Engineer: A glutamate stands in the middle of this site, flanked by two alanines: one charge between two of the smallest side chains. The target is a bacterial kynurenine formamidase, an enzyme of tryptophan breakdown, and the binder is a nanobody. Numbering is sequential along each chain.

Target sequence: MIKDISLSVSPEMIVWPNDPLVKIEQKISIKDGAPCNVSNLEMGVHTGTHIDAPFHFIDDGKKIEELNLDTLIGLCYVVAIESENYIKKEHLSKIDFNKYKRILFKTKNSLFYAEAKFNEKFISLSLEATNFLIENKVELIGIDYLSVEGFNSDGTVHREILKNNLVILEGINLIEIEEGEYELICLPLKLVGTDGSPARAILRNI

Starting nanobody: DVQLVESGGGLVQPGGSLRLSCAASESPLSLYLIAWYRQGPGEQRELVAVIFIDDKTGYADSVKGRFTISRDNAKNMVYLLMSNLRPEDTAVYYCNRQRRDPWGQGTQVTVSS

Predicted structure:
């Protein structure tokens, strides 16, 4: 069974404050007498379900087309976090890091997608939890909001993750996903030279 | 703006069931994320349940397992089936497109012994 954990992309979707808005415009249409339907899409590369490349925070870092595809497909663990503000180091103790190198965090954030405006108090990684994941050789970190890092933070969480070559998957919706193991597939568009890309993220039962 | 009309409320005993309806006059509800909210006496409106554009559903912890949100695109309706009702579920219930639209009149649900 395939479970789609991607956000719908629409002009009304939430975006990070001051990021590019989504525009979808049908350029020609069959209803207007054209032989086909063709649409334009304008959106930021960090909008909706997306992957960050090291270049996002590291100026000489890898760009999105340079990511290792083997990291983007494989066994993952979805961990349910019962917290009001931070994913803390103690929340990670139940994870078998010898088995799982791709960790997806299910939090109350998934319900925040029901809001029309960006929630500045979304649940994010603490620096201590971040360092713990890096120390345990995690290769991919995913979260069910638009950022792994708190709204008022200084970018340190992103920089620590990306300089250690971990993949960041943001903007997933885990509302119907139970804690446990799955196969993750989260392939970005092969955009040349960018700091991130939209992706279609899915889970398969094992 | 999308104009939404709530209905189906009433007086019910604890343990009972009700189905609330959310109707739109002119806009296809299938294009939108629709959520149910409730407001008890002296309380803020709180999210109860959500149905996403792709039909994923989510629930507040207080109603999970007891309430079910659904959509019928042919009838252009969104429903909230409430089962095993408790006195604390007493509230005015509203449906809305993510708090984007003016609130309707709502529909009163009263659970009393």
């Amino acid at each position: 069974m395939i479970k789609d954990i991607s956000l719908s992309v629409s002009p009304e979707m939430i975006v990070w404050p001051n990021d590019p808005l989504v525009k979808i415009e049908q350029k020609i249409s069959i209803k207007d007498g054209a032989p086909c339907n063709v649409s334009n899409l304008e959106m930021g590369v960090h909008t909706g379900t997306h992957i960050d490349a090291p270049f996002h925070f590291i100026d000489d870092g890898k760009k999105i087309e340079e990511l290792n595809l083997d990291t983007l497909i494989g066994l993952c663990y979805v961990v349910a976090i019962e917290s009001e503000n931070y994913i803390k180091k103690e929340h990670l103790s139940k994870i078998d890091f010898n088995k799982y190198k791709r960790i997806l965090f299910k939090t109350k954030n998934s319900l925040f997608y029901a809001e029309a405006k960006f929630n500045e108090k979304f649940i994010s990684l603490s620096l201590e939890a971040t360092n713990f994941l890096i120390e345990n050789k995690v290769e991919l970190i995913g979260i069910d909001y638009l950022s792994v890092e708190g709204f008022n933070s200084d970018g340190t969480v992103h920089r620590e993750i990306l300089k250690n070559n971990l993949v960041i998957l943001e903007g997933i919706n885990l509302i119907e996903i139970e804690e446990g193991e799955y196969e993750l597939i989260c392939l970005p568009l092969k955009l040349v030279g960018t700091d991130g890309s939209p992706a279609r993220a899915i889970l398969r039962n094992i | 703006d999308v104009q939404l009309v709530e209905s189906g409320g009433g007086l019910v005993q604890p343990g009972g069931s009700l189905r609330l309806s959310c109707a739109a006059s002119e806009s296809p509800l299938s294009l939108y994320l629709i959520a149910w909210y409730r407001q008890g006496p002296g309380e803020q409106r709180e999210l109860v349940a959500v149905i996403f554009i792709d039909d994923k559903t989510g629930y507040a912890d207080s109603v999970k397992g007891r309430f079910t949100i659904s959509r019928d695109n042919a009838k252009n309706m969104v429903y909230l089936l409430m089962s095993n009702l408790r006195p604390e579920d007493t509230a005015v219930y509203y449906c809305n497109r993510q708090r984007r639209d003016p609130w309707g009149q709502g529909t009163q649900v009263t659970v009393s012994s």

Engineer: Which residues are these, and what does the starting design do there?

Analyst: They are target Ala114, Glu115 and Ala116. In the starting model, binder Leu33, Leu47 and Val50 sit against Ala114, and Arg99 forms a salt bridge with Glu115. Gln98 pairs backbone to backbone with Ala116, and its side chain hydrogen-bonds to the backbone of Tyr113 and Glu115. At the other edge, CDR2 residue Lys56 reaches the backbone of Asp4. Everything here, structures and outcomes alike, is a model's prediction: plausible, but not confirmed by experiment.

Engineer: Start in CDR2, with p.Ile53Asp. What does the replacement do?

Analyst: It is predicted to be helpful, and it joins the working design. Ile53 only grazes target Ser8, whereas Asp53 hydrogen-bonds to it. A likely reason is that a polar, charged side chain suits a serine hydroxyl better than a greasy one does.

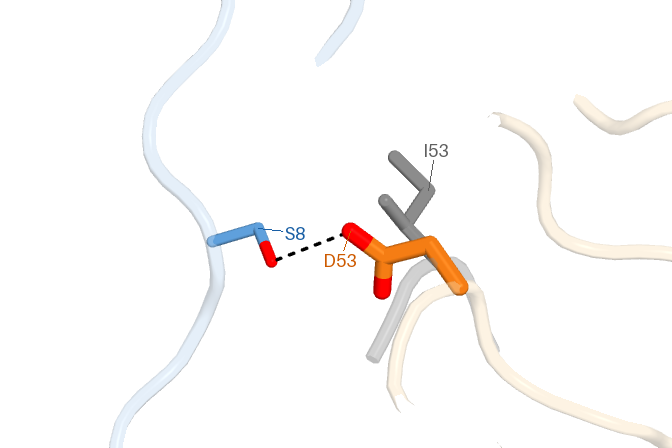
Close-up of p.Ile53Asp near target Ser8, with the old side chain in gray, the new one in orange and the target in blue. Each close-up shows one of several predicted models, with close polar atoms joined by dashes; the discussion ignores those that don't recur across predictions.

Engineer: Next is CDR3, where p.Gln98His trades an amide for a ring.

Analyst: That is computed to be strongly unfavorable, so Gln98 stays. Its side chain hydrogen-bonds to the backbone of Tyr113 and Glu115 and lies against Glu115 and Ala116. With histidine, the model settles on no dependable placement, so there are no new contacts to compare. Perhaps the ring is a poor stand-in for the flexible amide.

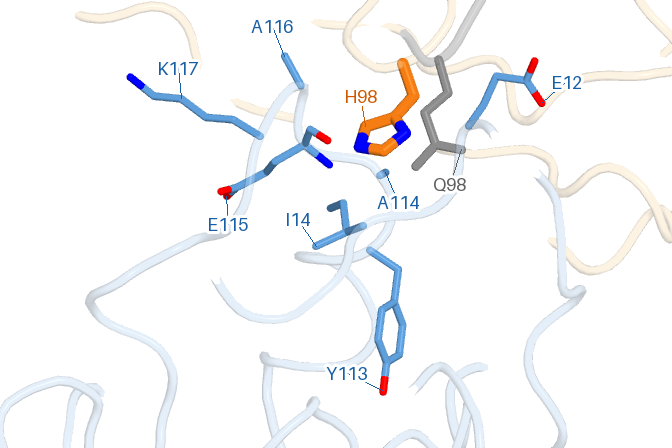
Close-up of p.Gln98His, with target residues including Tyr113, Ala114, Glu115 and Ala116.

Engineer: Back in CDR2, how does p.Lys56Ile fare?

Analyst: This replacement is predicted to be very harmful and is dropped. The lysine side chain hydrogen-bonds to the backbone of Asp4 and rests against Ile175 and Glu176. The isoleucine variant has no reliable pose. Isoleucine can neither make that hydrogen bond nor offer a positive charge near these acids, which probably matters here.

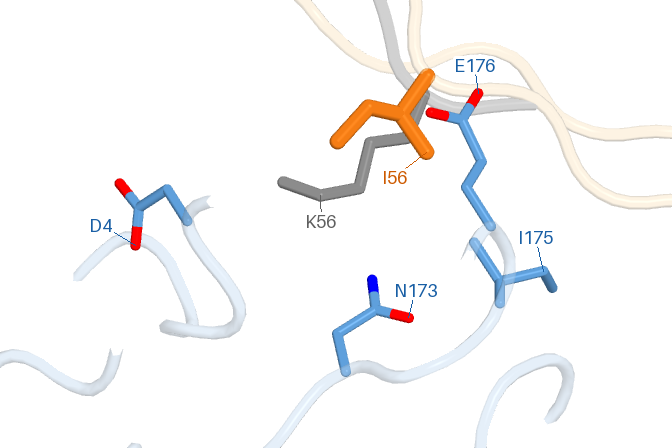
Close-up of p.Lys56Ile, laid onto the earlier design's pose, with target Asp4, Asn173, Ile175 and Glu176.

Engineer: Now a pair, p.Leu33Ile + p.Thr57Ile, one replacement in CDR1 and one in CDR2.

Analyst: Together they are computed to be favorable, and both enter the working design. The contacts do not clearly say why. Residue 33 goes from lying against Ala114 to a light touch on Tyr113, while residue 57 keeps its backbone hydrogen bond to Glu176. Elsewhere, Phe52 leaves Ile175, and Gln98 gives up its side-chain bond to the Glu115 backbone but pairs with the Ala116 backbone. Neither replacement can be credited alone.

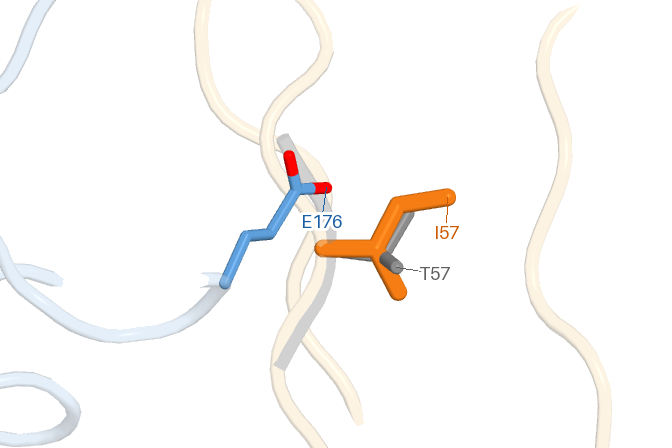
Close-up of p.Thr57Ile, one of the two replacements, beside target Glu176.

Engineer: Position 33 now holds isoleucine. What about p.Ile33Asn?

Analyst: It is predicted to be harmful, so isoleucine remains. The surprise is that Asn33 gains something, a side-chain hydrogen bond to the backbone of Tyr113, where Ile33 merely brushes that residue. One reading is that a polar amide pays more to shed its water here than the new bond returns.

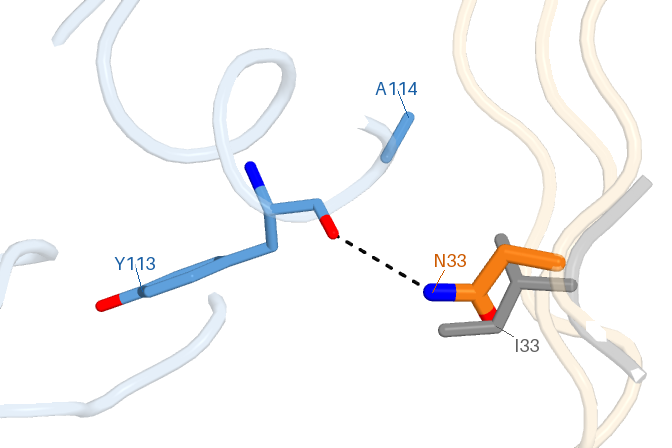
Close-up of p.Ile33Asn, with target Tyr113 and Ala114.

Engineer: Then two neighboring acids in CDR2 change at once: p.Asp53Leu + p.Asp54Tyr.

Analyst: The pair is computed to be strongly unfavorable, and the working design keeps both aspartates. Asp53 holds its hydrogen bond to Ser8, and Asp54 lies close to Ser6 with little contact. The variant yields no trustworthy pose. Two larger, less polar side chains probably suit these serines poorly, though the result cannot be divided between them.

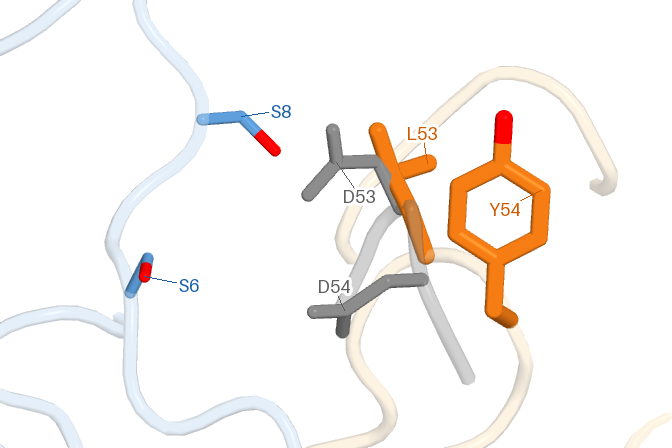
Close-up of p.Asp53Leu + p.Asp54Tyr, with target Ser6 and Ser8.

Engineer: In CDR3, p.Arg99Gly removes the partner of Glu115 altogether. Does the design tolerate it?

Analyst: The replacement is predicted to be helpful, and the working design takes it on. The salt bridge disappears, and Gly99 makes no lasting contact of its own. Yet Glu115 is not abandoned: framework residue Tyr37 now hydrogen-bonds to it, and Ile33 settles against Ala114. There are losses too, namely Leu47 against Ala114 and the side-chain bonds from Gln98 to the Tyr113 backbone and from Arg100 to the Glu12 backbone. Possibly the loss of a bulky side chain lets the neighbors settle better.

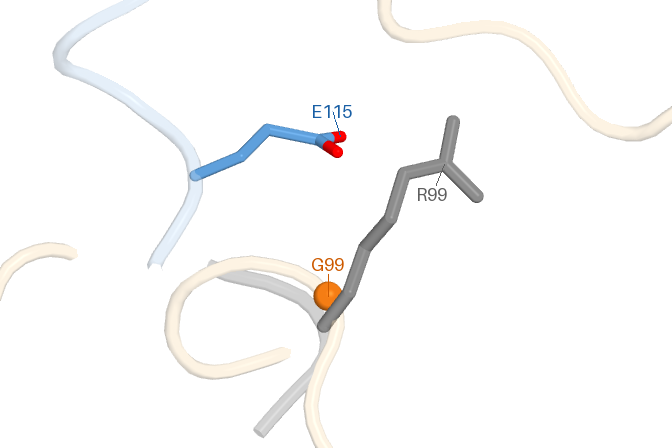
Close-up of p.Arg99Gly, with target Glu115.

Engineer: Another CDR2 pair: p.Val50Ile + p.Asp53Ser.

Analyst: It is computed to be strongly unfavorable and goes no further. Ile50 reaches Leu111 as well as Ala114, but Ser53 only skims Ser8, without the hydrogen bond Asp53 makes. Tyr37 also loses Glu115, and Phe52 trades Ala114 for Ile175. Gln98 regains its side-chain bond to the Tyr113 backbone, evidently not enough to compensate. The lost bonds to Ser8 and Glu115 may explain much of this, but the two replacements are not separated.

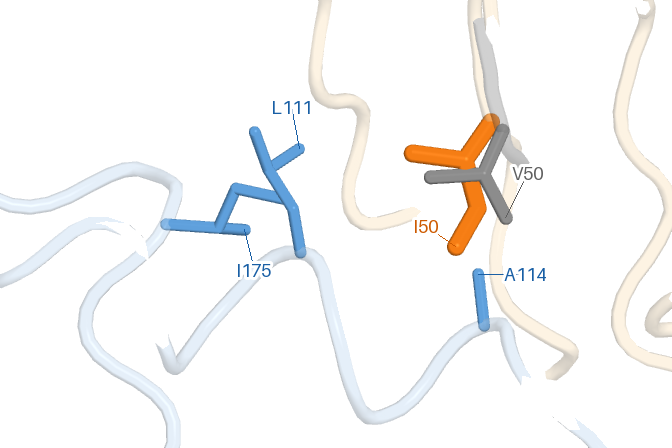
Close-up of p.Val50Ile, one of the two replacements, with target Leu111, Ala114 and Ile175.

Engineer: What if Gln98 becomes a longer, charged residue, p.Gln98Arg?

Analyst: That is predicted to be harmful, and glutamine stays. Arg98 keeps the backbone pairing with Ala116 and adds a side-chain hydrogen bond to the backbone of Glu12. However, Tyr37 loses Glu115 and Phe52 loses Ala114. The larger side chain seems to cost the neighbors more than its own new bond brings.

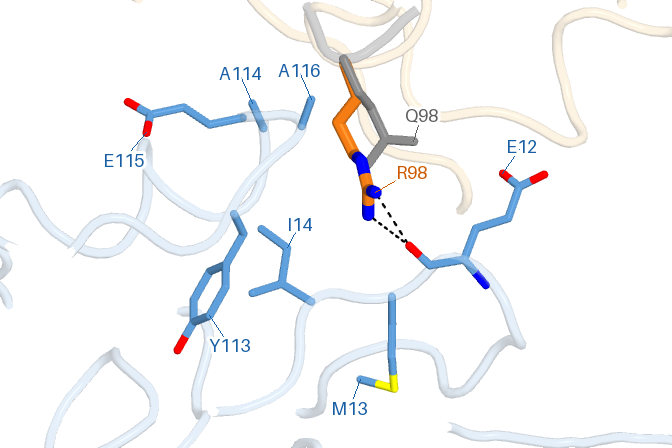
Close-up of p.Gln98Arg, with target residues including Glu12, Glu115 and Ala116.

Engineer: Position 57 changed as half of a pair. What does p.Ile57Thr do alone?

Analyst: It is predicted to be harmless, leaving the design about where it was, so isoleucine is retained. Either residue makes the same hydrogen bond to Glu176 through its backbone, which probably explains why the side chain counts for little. Leu47 does regain Ala114, with no visible benefit. This hints that the earlier pair owes little to position 57, although the surrounding design has changed since.

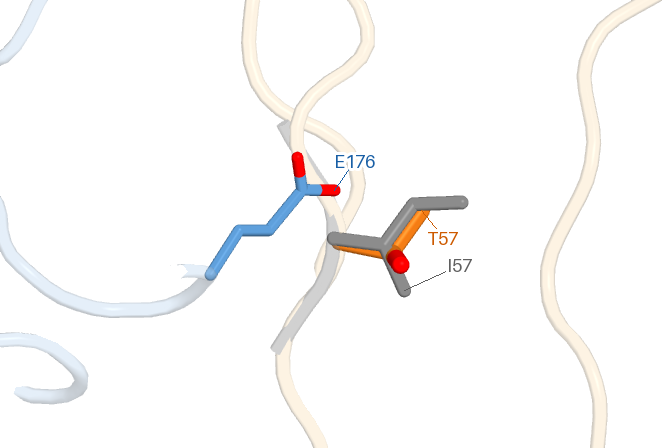
Close-up of p.Ile57Thr, with target Glu176.

Engineer: Consider more bulk in CDR2, with p.Val50Leu + p.Phe52Trp.

Analyst: This variant is computed to be strongly unfavorable and is set aside. Val50 lies against Ala114, and Phe52 against Tyr113 and Ala114. With both enlarged, the model finds no dependable arrangement. Crowding is a reasonable suspicion, but the pair does not show which residue is to blame.

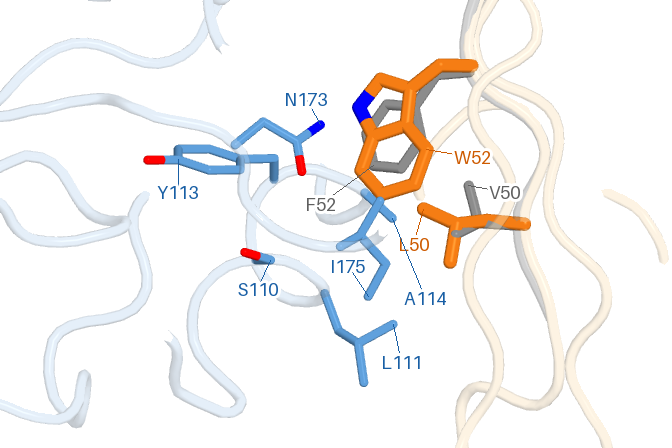
Close-up of p.Val50Leu + p.Phe52Trp, with target residues including Leu111, Tyr113, Ala114 and Ile175.

Engineer: And position 50 by itself, as p.Val50Tyr?

Analyst: Predicted to be very harmful, so the valine stays. Its contact with Ala114 has no counterpart to compare, because the tyrosine variant has no reliable pose. A large aromatic ring is probably too big for the place a small valine fills.

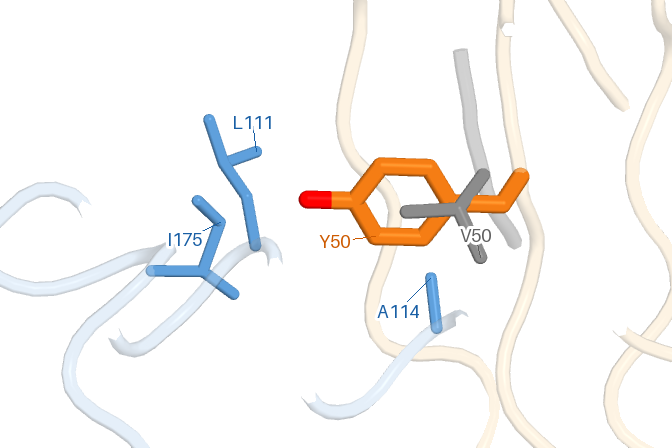
Close-up of p.Val50Tyr, with target Leu111, Ala114 and Ile175.

Engineer: Lys56 again, this time as p.Lys56Pro.

Analyst: The replacement is computed to be unfavorable, and lysine is kept. Pro56 still touches Glu176 but loses Ile175 and the hydrogen bond to the Asp4 backbone. Leu47 gains Ala114 without rescuing the variant. As with isoleucine, proline's side chain has no charge and no hydrogen bond to give, the likeliest cause.

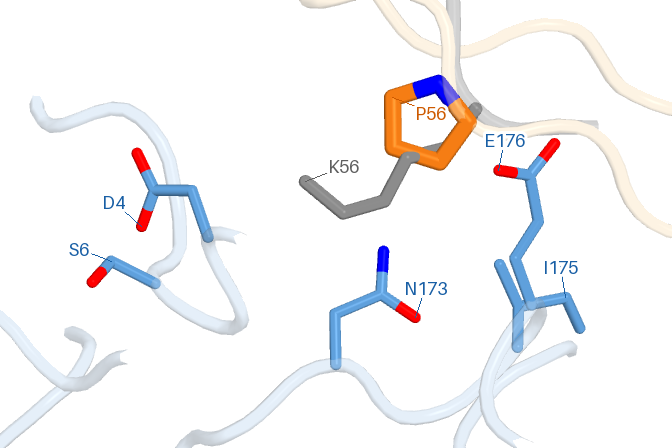
Close-up of p.Lys56Pro, with target residues including Asp4, Ile175 and Glu176.

Engineer: Does a large aromatic suit position 98, as p.Gln98Trp?

Analyst: It is predicted to be very harmful, and Gln98 remains. In the working design, Gln98 touches Ala114, Glu115 and Ala116 and pairs with the backbone of Ala116. The tryptophan variant has no settled pose. Its bulk is a plausible obstacle beside these residues.

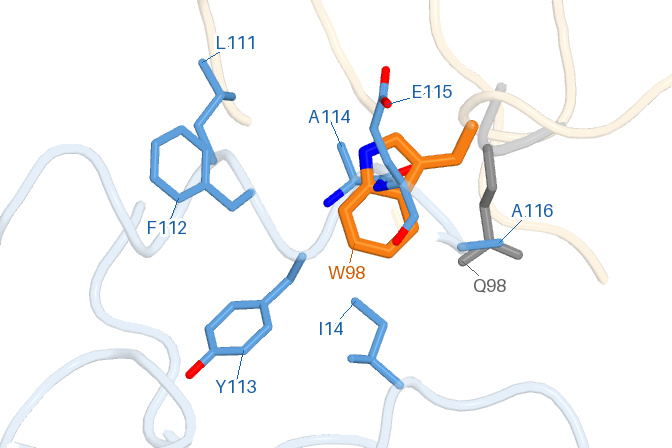
Close-up of p.Gln98Trp, laid onto the earlier design's pose, with target residues including Ala114, Glu115 and Ala116.

Engineer: Finally for CDR2, p.Asp53Ile puts the original residue back.

Analyst: It is computed to be unfavorable, so the aspartate stays. Ile53 only grazes Ser8, and the hydrogen bond is gone. Leu47 regains Ala114, Arg100 regains the Glu12 backbone, and binder Asp61 no longer crowds the like charge of Glu82. Those gains do not make up the difference, which suggests that the polar contact with Ser8 matters.

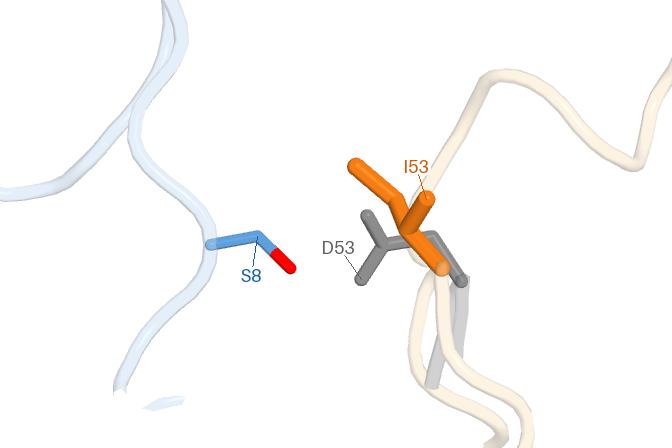
Close-up of p.Asp53Ile, with target Ser8.

Engineer: Which design stands at the end?

Analyst: The one carrying p.Leu33Ile + p.Ile53Asp + p.Thr57Ile + p.Arg99Gly. It is predicted to be far better than the start, with moderate confidence in its interface.

Final nanobody: DVQLVESGGGLVQPGGSLRLSCAASESPLSLYIIAWYRQGPGEQRELVAVIFDDDKIGYADSVKGRFTISRDNAKNMVYLLMSNLRPEDTAVYYCNRQGRDPWGQGTQVTVSS

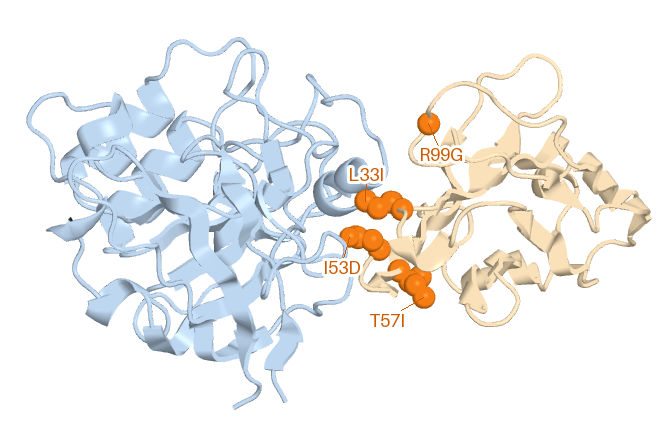
The whole final complex, with the target in pale blue, the binder in pale orange and the side chains that differ from the start as orange spheres.

Engineer: So what does this target want from a binder?

Analyst: The predictions favor a small, greasy residue at 50 against Ala114; tyrosine fails there alone, and larger aliphatics fail only in pairs. They favor isoleucine over asparagine at 33, and glutamine at 98, where histidine, arginine and tryptophan all do worse. Lysine belongs at 56, near Asp4 and Glu176, and aspartate at 53, facing Ser8. Position 57 works through its backbone, so threonine and isoleucine serve equally. Phe52 touches Tyr113 and Ala114, but its own importance is untested. At 99, glycine is favored over arginine, so a salt bridge to Glu115 is not essential when Tyr37 can reach that residue. What to avoid is bulk beside Ala114, loss of the charge at 56, and greasy residues facing Ser8. Asp61, still close to Glu82, is an untested weak spot.